# Mutations in a nanobody designed against a bacterial molybdopterin synthase sulfur carrier subunit

Target, the molybdopterin synthase sulfur carrier subunit: MTVKVRFFAVLRERTGVSSTVLTFEGSPSVHEAWQLLQQQYPVLGPFSECVTFAVNREYVNQHHRLHDGDELALIPPVSGGCDREVQ

Starting nanobody binder, numbered sequentially along the chain: QVQLVESGGGLVQVGGSLRLSCVVSGSIPSIYSIGWYRQAPGKRREMVADIIEDGTEIYAGSVKGRFTISRDNAKKTSYLQMNNVKPEDTGVYYCRLTSSREYWGQGTQVTVSS

Backbone model:
Amino acid sequence: MTVKVRFFAVLRERTGVSSTVLTFEGSPSVHEAWQLLQQQYPVLGPFSECVTFAVNREYVNQHHRLHDGDELALIPPVSGGCDREVQ
Amino acid sequence: QVQLVESGGGLVQVGGSLRLSCVVSGSIPSIYSIGWYRQAPGKRREMVADIIEDGTEIYAGSVKGRFTISRDNAKKTSYLQMNNVKPEDTGVYYCRLTSSREYWGQGTQVTVSS
């Protein structure tokens, strides 16, 4: 199965791309897709507790199951969403 | 640097409609997302709708099909059209602009009455 991934704002800047494609052998959760993305783009690691997910233009949590052809949008954290030490 | 001013809040009857506006001023980034959040009394602020930087509109499941987000780049304004409102839509609605930094407005109260 194939999932299109969209990077926005600081995530796009840090990864250097606006999108990528993931291929899976099953029906992964958003959490599982996020784990794979962090392996491919280690710069995403600092955002792991703060990123917001959307699938097919609807906000979802990490337990949401992905299907073939889904679009996963990664929306960067709000200031103060992860921590209060923003500079 | 960037200032957001919400307006259009007020009292609306269940099943009614209301349109919120968010005017953006100051040193506006060339690439940004803009959206709406809401907070009911005693609850955490929740995402309602967002227009991300490429124009894609994203909605919370609870409002999808009833609310429409838009923006007018010439007027530097984002709109939230609220249709078929429900009591659970009551709260303070905040505009947020996100780029390399995050900016919030002061909020506008929406109260849904029967």
């Amino acid at each position: 199965m194939t999932v299109k991934v969209r990077f926005f704002a600081v995530l796009r800047e840090r990864t250097g791309v606006s999108s990528t494609v993931l291929t899976f052998e099953g029906s992964p959760s958003v959490h599982e897709a996020w784990q794979l993305l962090q392996q491919q783009y280690p710069v995403l690691g600092p955002f792991s507790e703060c990123v917001t997910f959307a699938v097919n233009r609807e906000y979802v949590n990490q337990h949401h199951r992905l299907h073939d052809g889904d679009e996963l949008a990664l929306i960067p954290p709000v200031s103060g969403g992860c921590d209060r030490e923003v500079q | 640097q960037v200032q957001l001013v919400e307006s259009g809040g007020g009292l609306v009857q269940v099943g009614g409609s209301l349109r919120l506006s968010c005017v953006v001023s100051g040193s506006i980034p060339s690439i940004y997302s803009i959206g709406w959040y809401r907070q009911a009394p005693g609850k955490r602020r929740e995402m309602v709708a967002d227009i991300i930087e490429d124009g894609t509109e994203i909605y919370a499941g609870s409002v999808k099909g009833r609310f429409t987000i838009s923006r007018d780049n010439a007027k530097k304004t984002s709109y939230l059209q609220m249709n078929n409102v429900k009591p659970e839509d009551t709260g303070v609605y905040y505009c947020r602009l996100t780029s390399s930094r995050e900016y919030w407005g002061q909020g506008t109260q929406v109260t849904v009455s029967s």

All structures and binding outcomes described here were predicted by computer, not measured.

## 1. D54Y+S99F

The D54Y+S99F mutant's predicted grip on the target was looser than that of the starting design, which remained the template. In the template, binder Asp54 in CDR2 formed a salt bridge with target Arg6, while Ser99 in CDR3 had no lasting contact. The mutant could not be placed reliably on the target. Tyrosine lacks the charge for that bridge, a plausible cause, although Phe99 may have contributed.

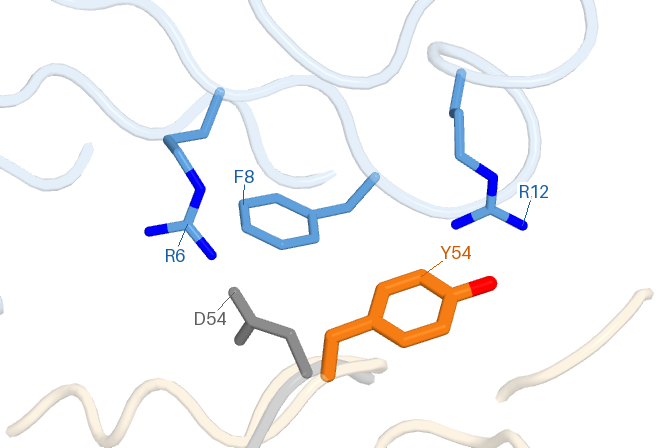
D54Y overlaid on the template's pose near target Arg6, Phe8 and Arg12, with the old side chain gray, the new one orange and target residues blue. Throughout, dashed lines are the polar contacts of just the one model drawn; the description keeps to bonds found in a majority of the models.

## 2. S100T

S100T was predicted to be an affinity-neutral change and was not adopted. Neither serine nor threonine at this CDR3 position engaged the target consistently, so the added methyl group probably had nothing to rest against.

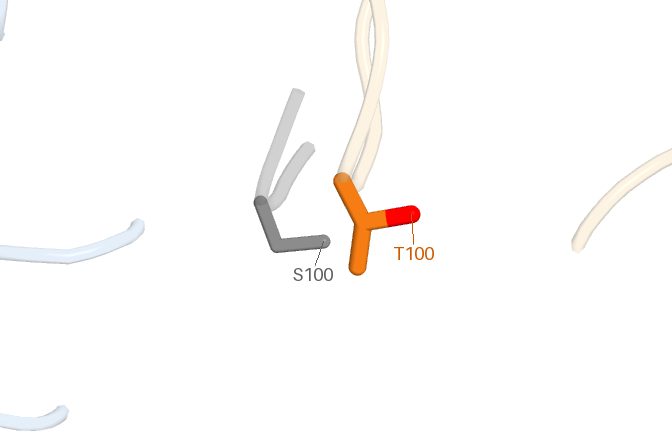
S100T, with no target residue near enough to be drawn.

## 3. I52F+D54W

The I52F+D54W mutant was expected to bind less tightly than the template and was discarded. Binder Ile52 in CDR2 had packed against target Phe8, but the mutant's position was uncertain. Tryptophan removed the charge that paired with target Arg6, and two added aromatic side chains may have crowded the loop.

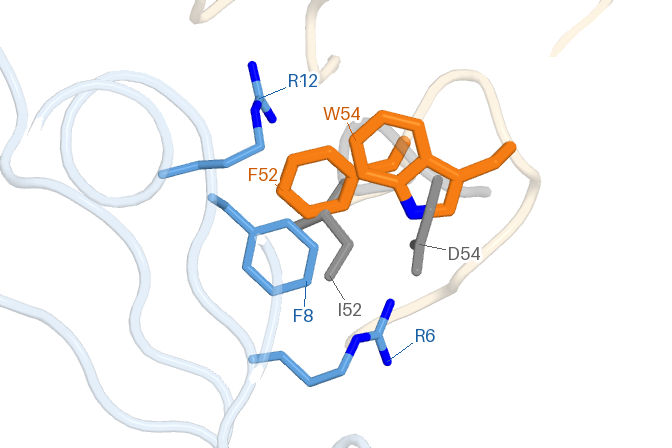
I52F+D54W overlaid on the template's pose near target Arg6, Phe8 and Arg12.

## 4. I52M+S100T

With I52M+S100T, the binder's modelled hold on the target tightened, and this mutant became the template. Binder Met52 packed against target Phe8 as isoleucine had, and Thr100 only grazed target Glu13. Elsewhere, binder Asp50 gained a backbone hydrogen bond to target Tyr59, binder Ala60 settled against that tyrosine, and binder Arg96 hydrogen-bonded to the backbone of target Pro77. Since S100T alone had been neutral, Met52 was the likelier cause; its flexible, unbranched side chain may have let the binder seat more closely.

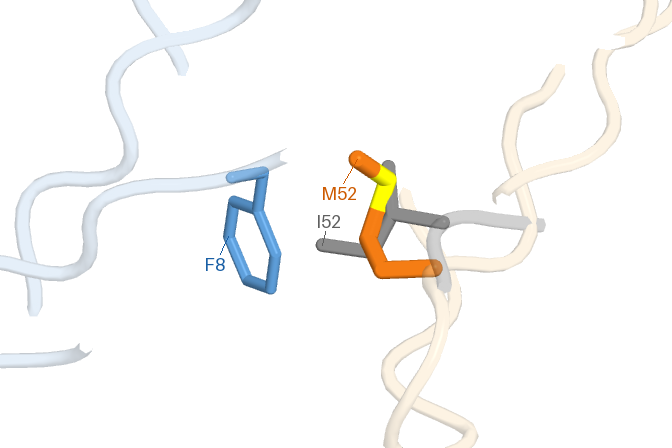
I52M beside target Phe8.

## 5. Y59E+E102K

Y59E+E102K appeared to leave predicted affinity lower, and the template was retained. Position 59 in the binder's CDR2 kept its backbone hydrogen bonds with target Arg57 and Tyr59. In CDR3, Glu102 had packed against target Val78 and Ser79 and hydrogen-bonded to the serine, whereas Lys102 merely brushed that loop. Binder Trp104 also lost target Val78, although Thr56 gained target Phe8. The weaker CDR3 contacts offered an explanation, but a cost from Glu59 could not be excluded.

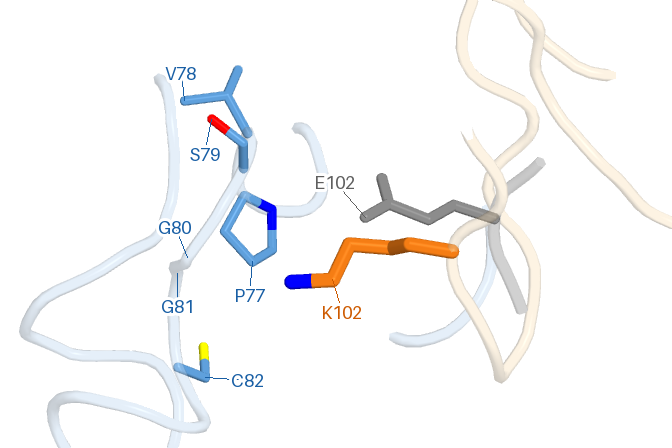
E102K beside the target loop from Pro77 to Cys82.

## 6. M52Y+Y59I

The predicted grip of M52Y+Y59I was far looser than the template's, and it was rejected. No dependable binding geometry emerged to compare with Met52's packing on target Phe8 or the backbone pairing at binder position 59. A rigid ring may have fitted poorly at position 52, as the earlier Phe52 mutant also hinted, but neither was tested alone.

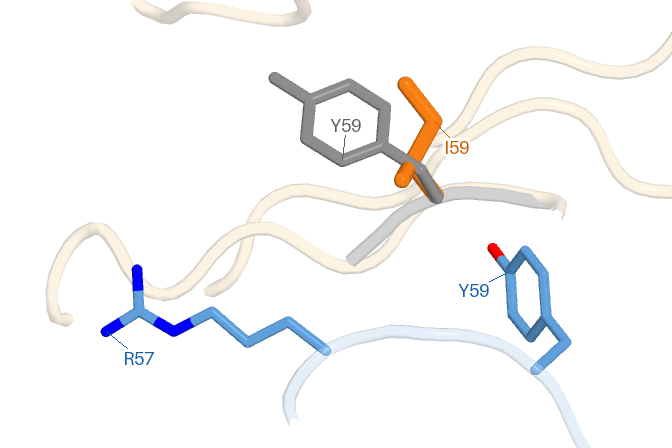
Y59I beside target Arg57 and Tyr59.

## 7. D54R+E102D

D54R+E102D was computed to be a strongly affinity-reducing change and was dropped. The complex could not be modelled with confidence. Binder Arg54 would put a positive charge opposite target Arg6, where aspartate had supplied attraction. Asp102 kept glutamate's charge but may have been too short to reach target Ser79.

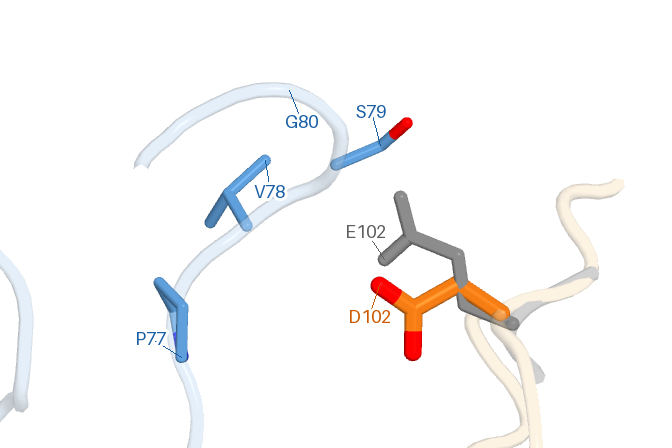
E102D overlaid on the template's pose beside target Pro77, Val78, Ser79 and Gly80.

## 8. D50S+D54L

The D50S+D54L mutant was expected to bind much less tightly than the template and was set aside. It removed both CDR2 aspartates: Asp50, which hydrogen-bonded to target Tyr59, and Asp54, the partner of target Arg6. Its placement was unreliable. Serine's shorter reach and leucine's lack of charge could each have weakened a polar anchor.

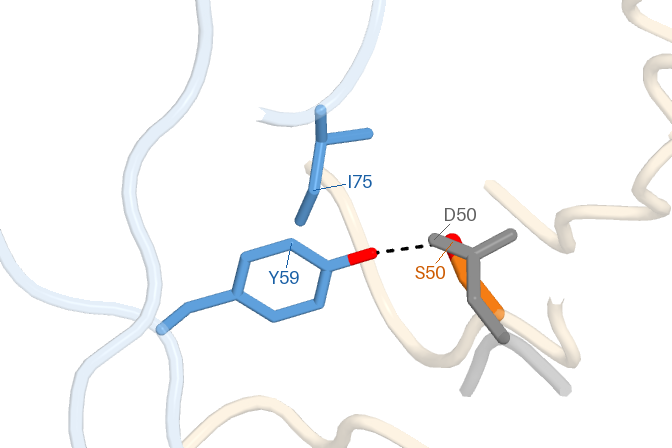
D50S near target Tyr59 and Ile75.

## 9. I31Q+R96F

With I31Q+R96F, the modelled hold loosened, so the template stood. In CDR1, binder Gln31 skimmed target Arg12 just as isoleucine had. In CDR3, Phe96 preserved packing against target Val78 but could not donate arginine's hydrogen bond to the backbone of target Pro77. Binder Glu102 lost a hydrogen bond to target Ser79 and Ala60 left target Tyr59, while Trp104 gained packing on Ser79. The lost polar contacts may have outweighed that gain.

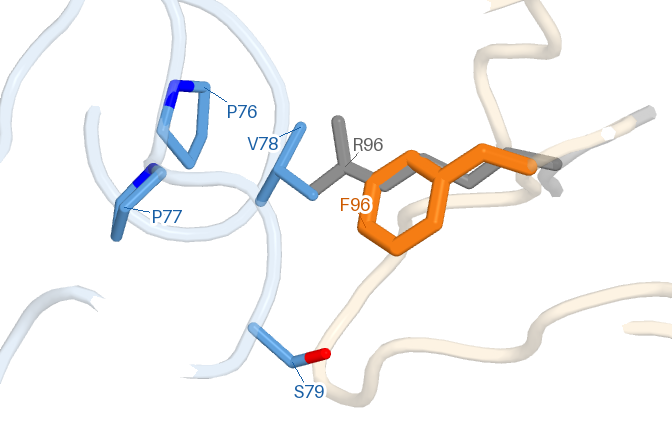
R96F beside target Pro76, Pro77, Val78 and Ser79.

## 10. E53G+S99I

E53G+S99I appeared to leave predicted affinity far lower and was not kept. Binder Glu53 in CDR2 had packed against target Phe8, hydrogen-bonded to the backbone of Ala9 and formed a salt bridge with Arg12. Binder Ser99 had only brushed target Ala9 and Val10. The mutant had no trustworthy docked position. Glycine removed a well-connected side chain and added flexibility, making it the more obvious suspect.

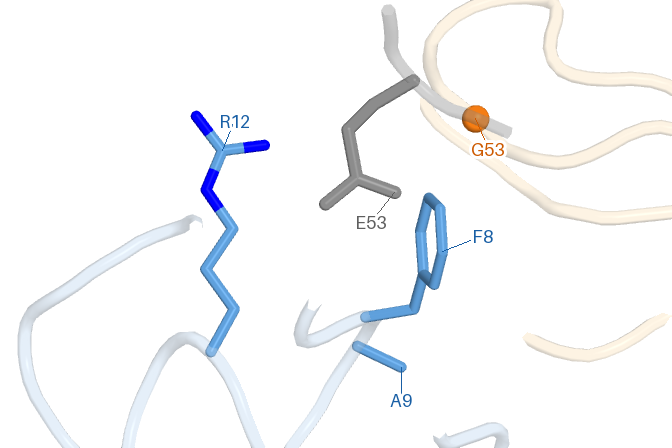
E53G near target Phe8, Ala9 and Arg12.

## 11. E53A+T56D

The E53A+T56D mutant's computed grip was much looser, and the template was unchanged. Binder Thr56 in CDR2 had rested against target Arg57, but the mutant's contacts could not be established. Aspartate might have complemented that arginine, yet any benefit evidently failed to offset the costs, which probably included losing Glu53's carboxylate.

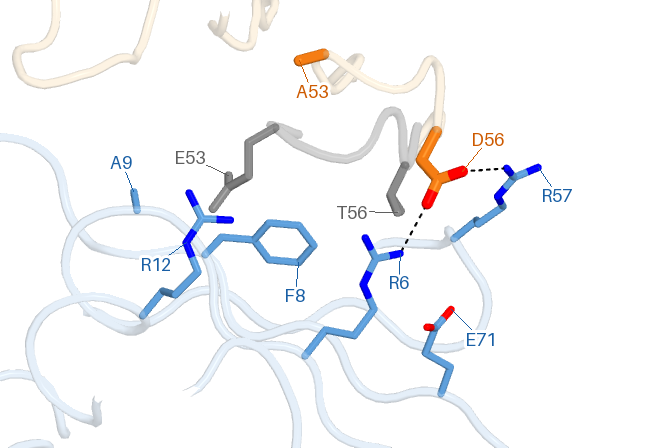
E53A+T56D near target Arg6, Phe8, Ala9, Arg12, Arg57 and Glu71.

## 12. D50V+Y59N

D50V+Y59N was predicted to reduce affinity sharply and was discarded. Both binder positions had hydrogen-bonded to target Tyr59, and the mutant found no convincing binding mode. Valine's side chain cannot hydrogen-bond, and asparagine generally favors an extended backbone less than tyrosine does, so either could have disturbed this part of the interface.

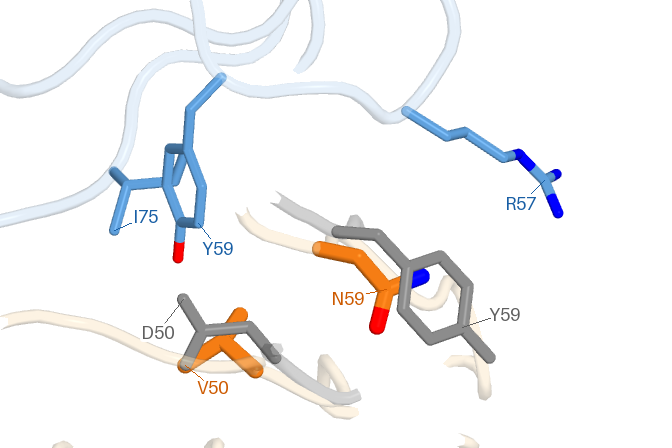
D50V+Y59N near target Arg57, Tyr59 and Ile75.

## 13. Y59F+R101L

The Y59F+R101L mutant was expected to bind more tightly than the template and replaced it. Binder Phe59 kept the backbone hydrogen bonds with target Arg57 and Tyr59, showing that they did not require the binder tyrosine's hydroxyl. Neither Arg101 nor Leu101 in CDR3 made a persistent target contact. The contacts therefore did not explain the gain.

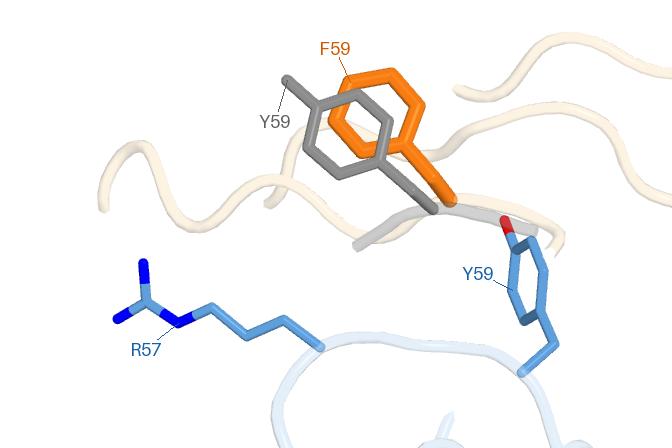
Y59F beside target Arg57 and Tyr59.

## 14. T100E+L101R

With T100E+L101R, the modelled hold was essentially unchanged, and the template was kept. Binder Thr100 had lightly touched target Val10 and Glu13. Glu100 formed a salt bridge with target Arg14 but lay close to the like-charged Glu13, so attraction and repulsion may have cancelled. The restored Arg101 again stayed clear of the target. This hinted that Phe59 mattered more than Leu101 in the preceding gain, although T100E confounded the comparison.

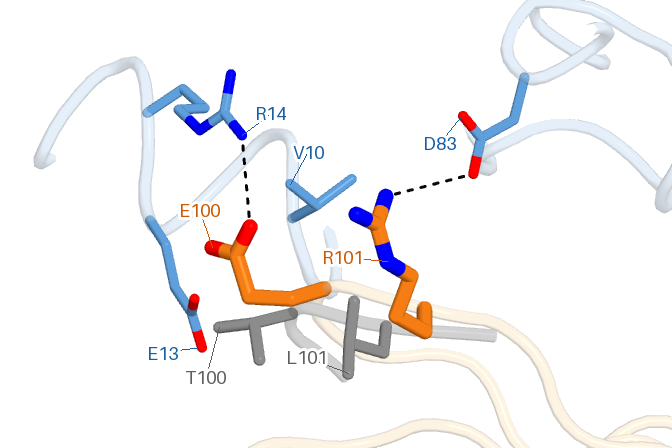
T100E+L101R near target Val10, Glu13, Arg14 and Asp83.

## 15. D54F+T56D

D54F+T56D appeared to leave predicted affinity much lower and was rejected. Binder Phe54 gave up the salt bridge with target Arg6 and only grazed Arg12. Binder Asp56 still packed against target Phe8 and formed salt bridges with Arg6 and Arg57, but approached the negative Glu71. Binder Glu53 gained packing on target Arg12, while Tyr37 and Arg96 lost theirs on target Val78 and Ala60 left target Tyr59. Moving the acid from position 54 to 56 did not preserve predicted binding, perhaps because of repulsion from Glu71.

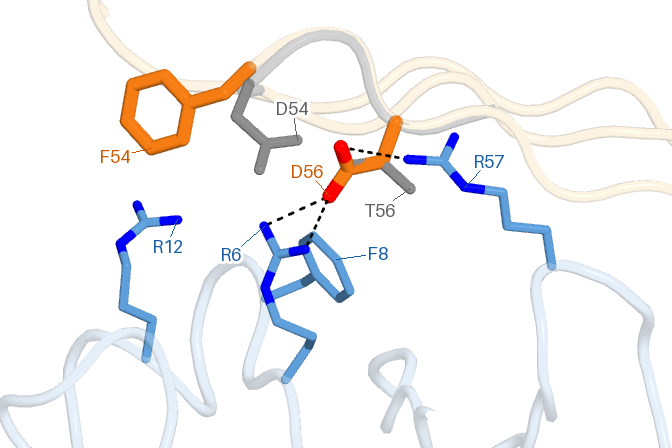
D54F+T56D near target Arg6, Phe8, Arg12 and Arg57.

## 16. M52F+E53Y

The predicted grip of M52F+E53Y was far looser than before, and it was not adopted. Both original binder residues had packed against target Phe8, and the mutant could not be docked convincingly. Adjacent rings may have been too bulky there, and tyrosine could not reproduce Glu53's salt bridge with target Arg12.

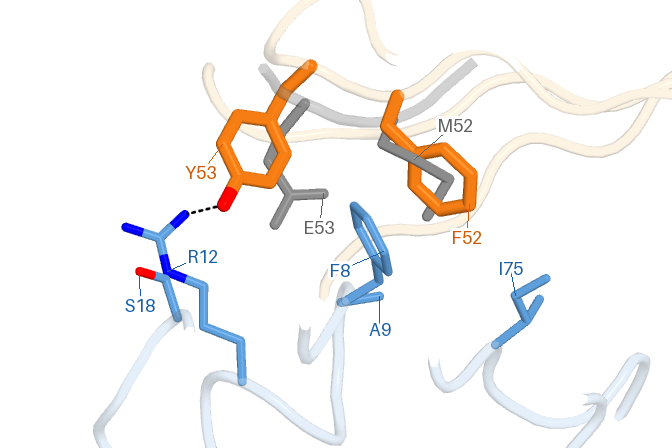
M52F+E53Y near target Phe8, Ala9, Arg12, Ser18 and Ile75.

## 17. T56P+S99P

T56P+S99P was computed to be a strongly affinity-reducing change, leaving the template in place. Binder Pro56 kept contact with target Phe8 but lost Arg57. Ser99, which in this template formed a backbone hydrogen bond with target Val10, gave way to a proline with only glancing contacts. Binder Tyr37, Arg45 and Arg96 picked up the target's C-terminal tail, while contacts with target Tyr59, Pro76 and Val78 were lost. Proline's restricted backbone and missing amide hydrogen may have distorted either loop.

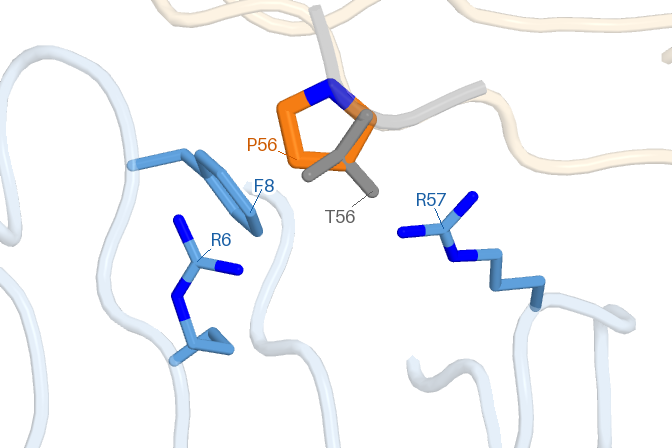
T56P near target Arg6, Phe8 and Arg57.

## 18. D54V+I58Q

The D54V+I58Q mutant was expected to bind far less tightly and was discarded. Binder Ile58 in CDR2 had nestled among target Ala54, Arg57, Glu58, Tyr59 and Ile75. The mutant's position remained unresolved. A polar glutamine probably suited this partly hydrophobic site poorly, and valine again removed the charge opposite target Arg6.

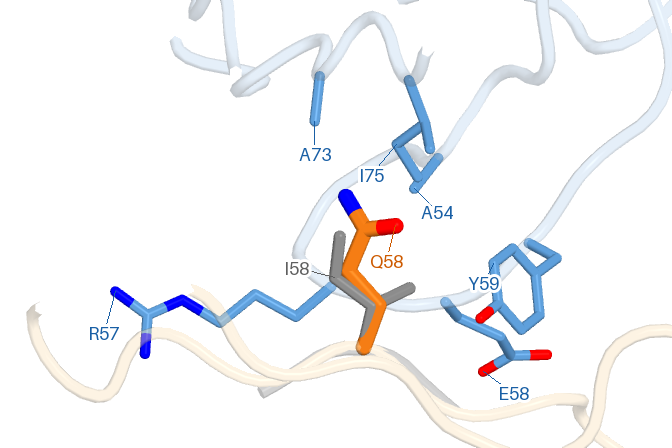
I58Q overlaid on the template's pose among target Ala54, Arg57, Glu58, Tyr59, Ala73 and Ile75.

## 19. T56Y

With T56Y, the modelled hold tightened, and the mutant became the template. Binder Thr56 had packed against target Phe8 and Arg57. Tyr56 kept both, extended to target Arg6, Glu71 and Ala73, and hydrogen-bonded to Glu71. The binder shifted, bringing Met52 against target Ile75 and letting framework Lys64 hydrogen-bond to the backbone of target Asn56. Binder Tyr37 and Arg96 lost target Val78, and Arg96 also released the backbone of target Pro76. The ring probably covered surface that threonine could not reach, with its hydroxyl complementing the glutamate that Asp56 may have repelled.

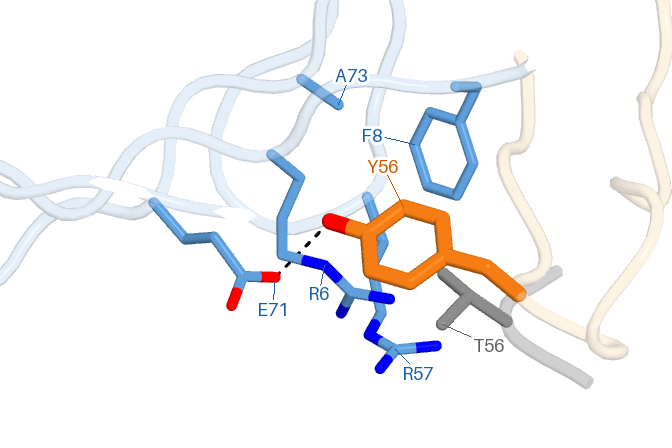
T56Y among target Arg6, Phe8, Arg57, Glu71 and Ala73.

## Best design and the target's preferences

The best design carried I52M+T56Y+Y59F+S100T+R101L. It was predicted to bind far more tightly than the starting nanobody, with a confidently modelled interface.

Final sequence: QVQLVESGGGLVQVGGSLRLSCVVSGSIPSIYSIGWYRQAPGKRREMVADIMEDGYEIFAGSVKGRFTISRDNAKKTSYLQMNNVKPEDTGVYYCRLTSTLEYWGQGTQVTVSS

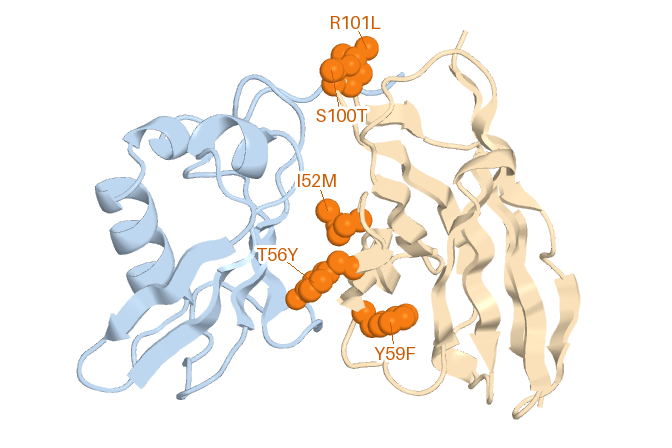
The final complex, with the target pale blue, the binder pale orange and side chains that differ from the start shown as orange spheres.

CDR2 carried most of this interface. Framework Met47 added packing against target Thr52 and Tyr59, and Lys64 formed a salt bridge with target Glu58. CDR3 contributed only Leu101, resting against target Gln87.

The predictions favored a flexible hydrophobic methionine at binder position 52, against target Phe8 and Ile75, and a tyrosine at 56, spanning the surface from target Arg6 to Ala73 and hydrogen-bonding to Glu71. They supported keeping Asp50 for target Tyr59, Glu53 for target Phe8 and the Ala9 backbone, and Asp54 for target Arg6. They also favored hydrophobic Ile58 against target Ala54 and Ile75, and an aromatic residue at binder position 59, whose backbone paired with target Arg57 and Tyr59.

The predictions argued against removing the CDR2 acids, placing rings at position 52, putting aspartate or proline at 56, or making 58 polar. These warnings all came from double mutants, so individual costs remained uncertain; T56Y was the only gain produced by a single mutation.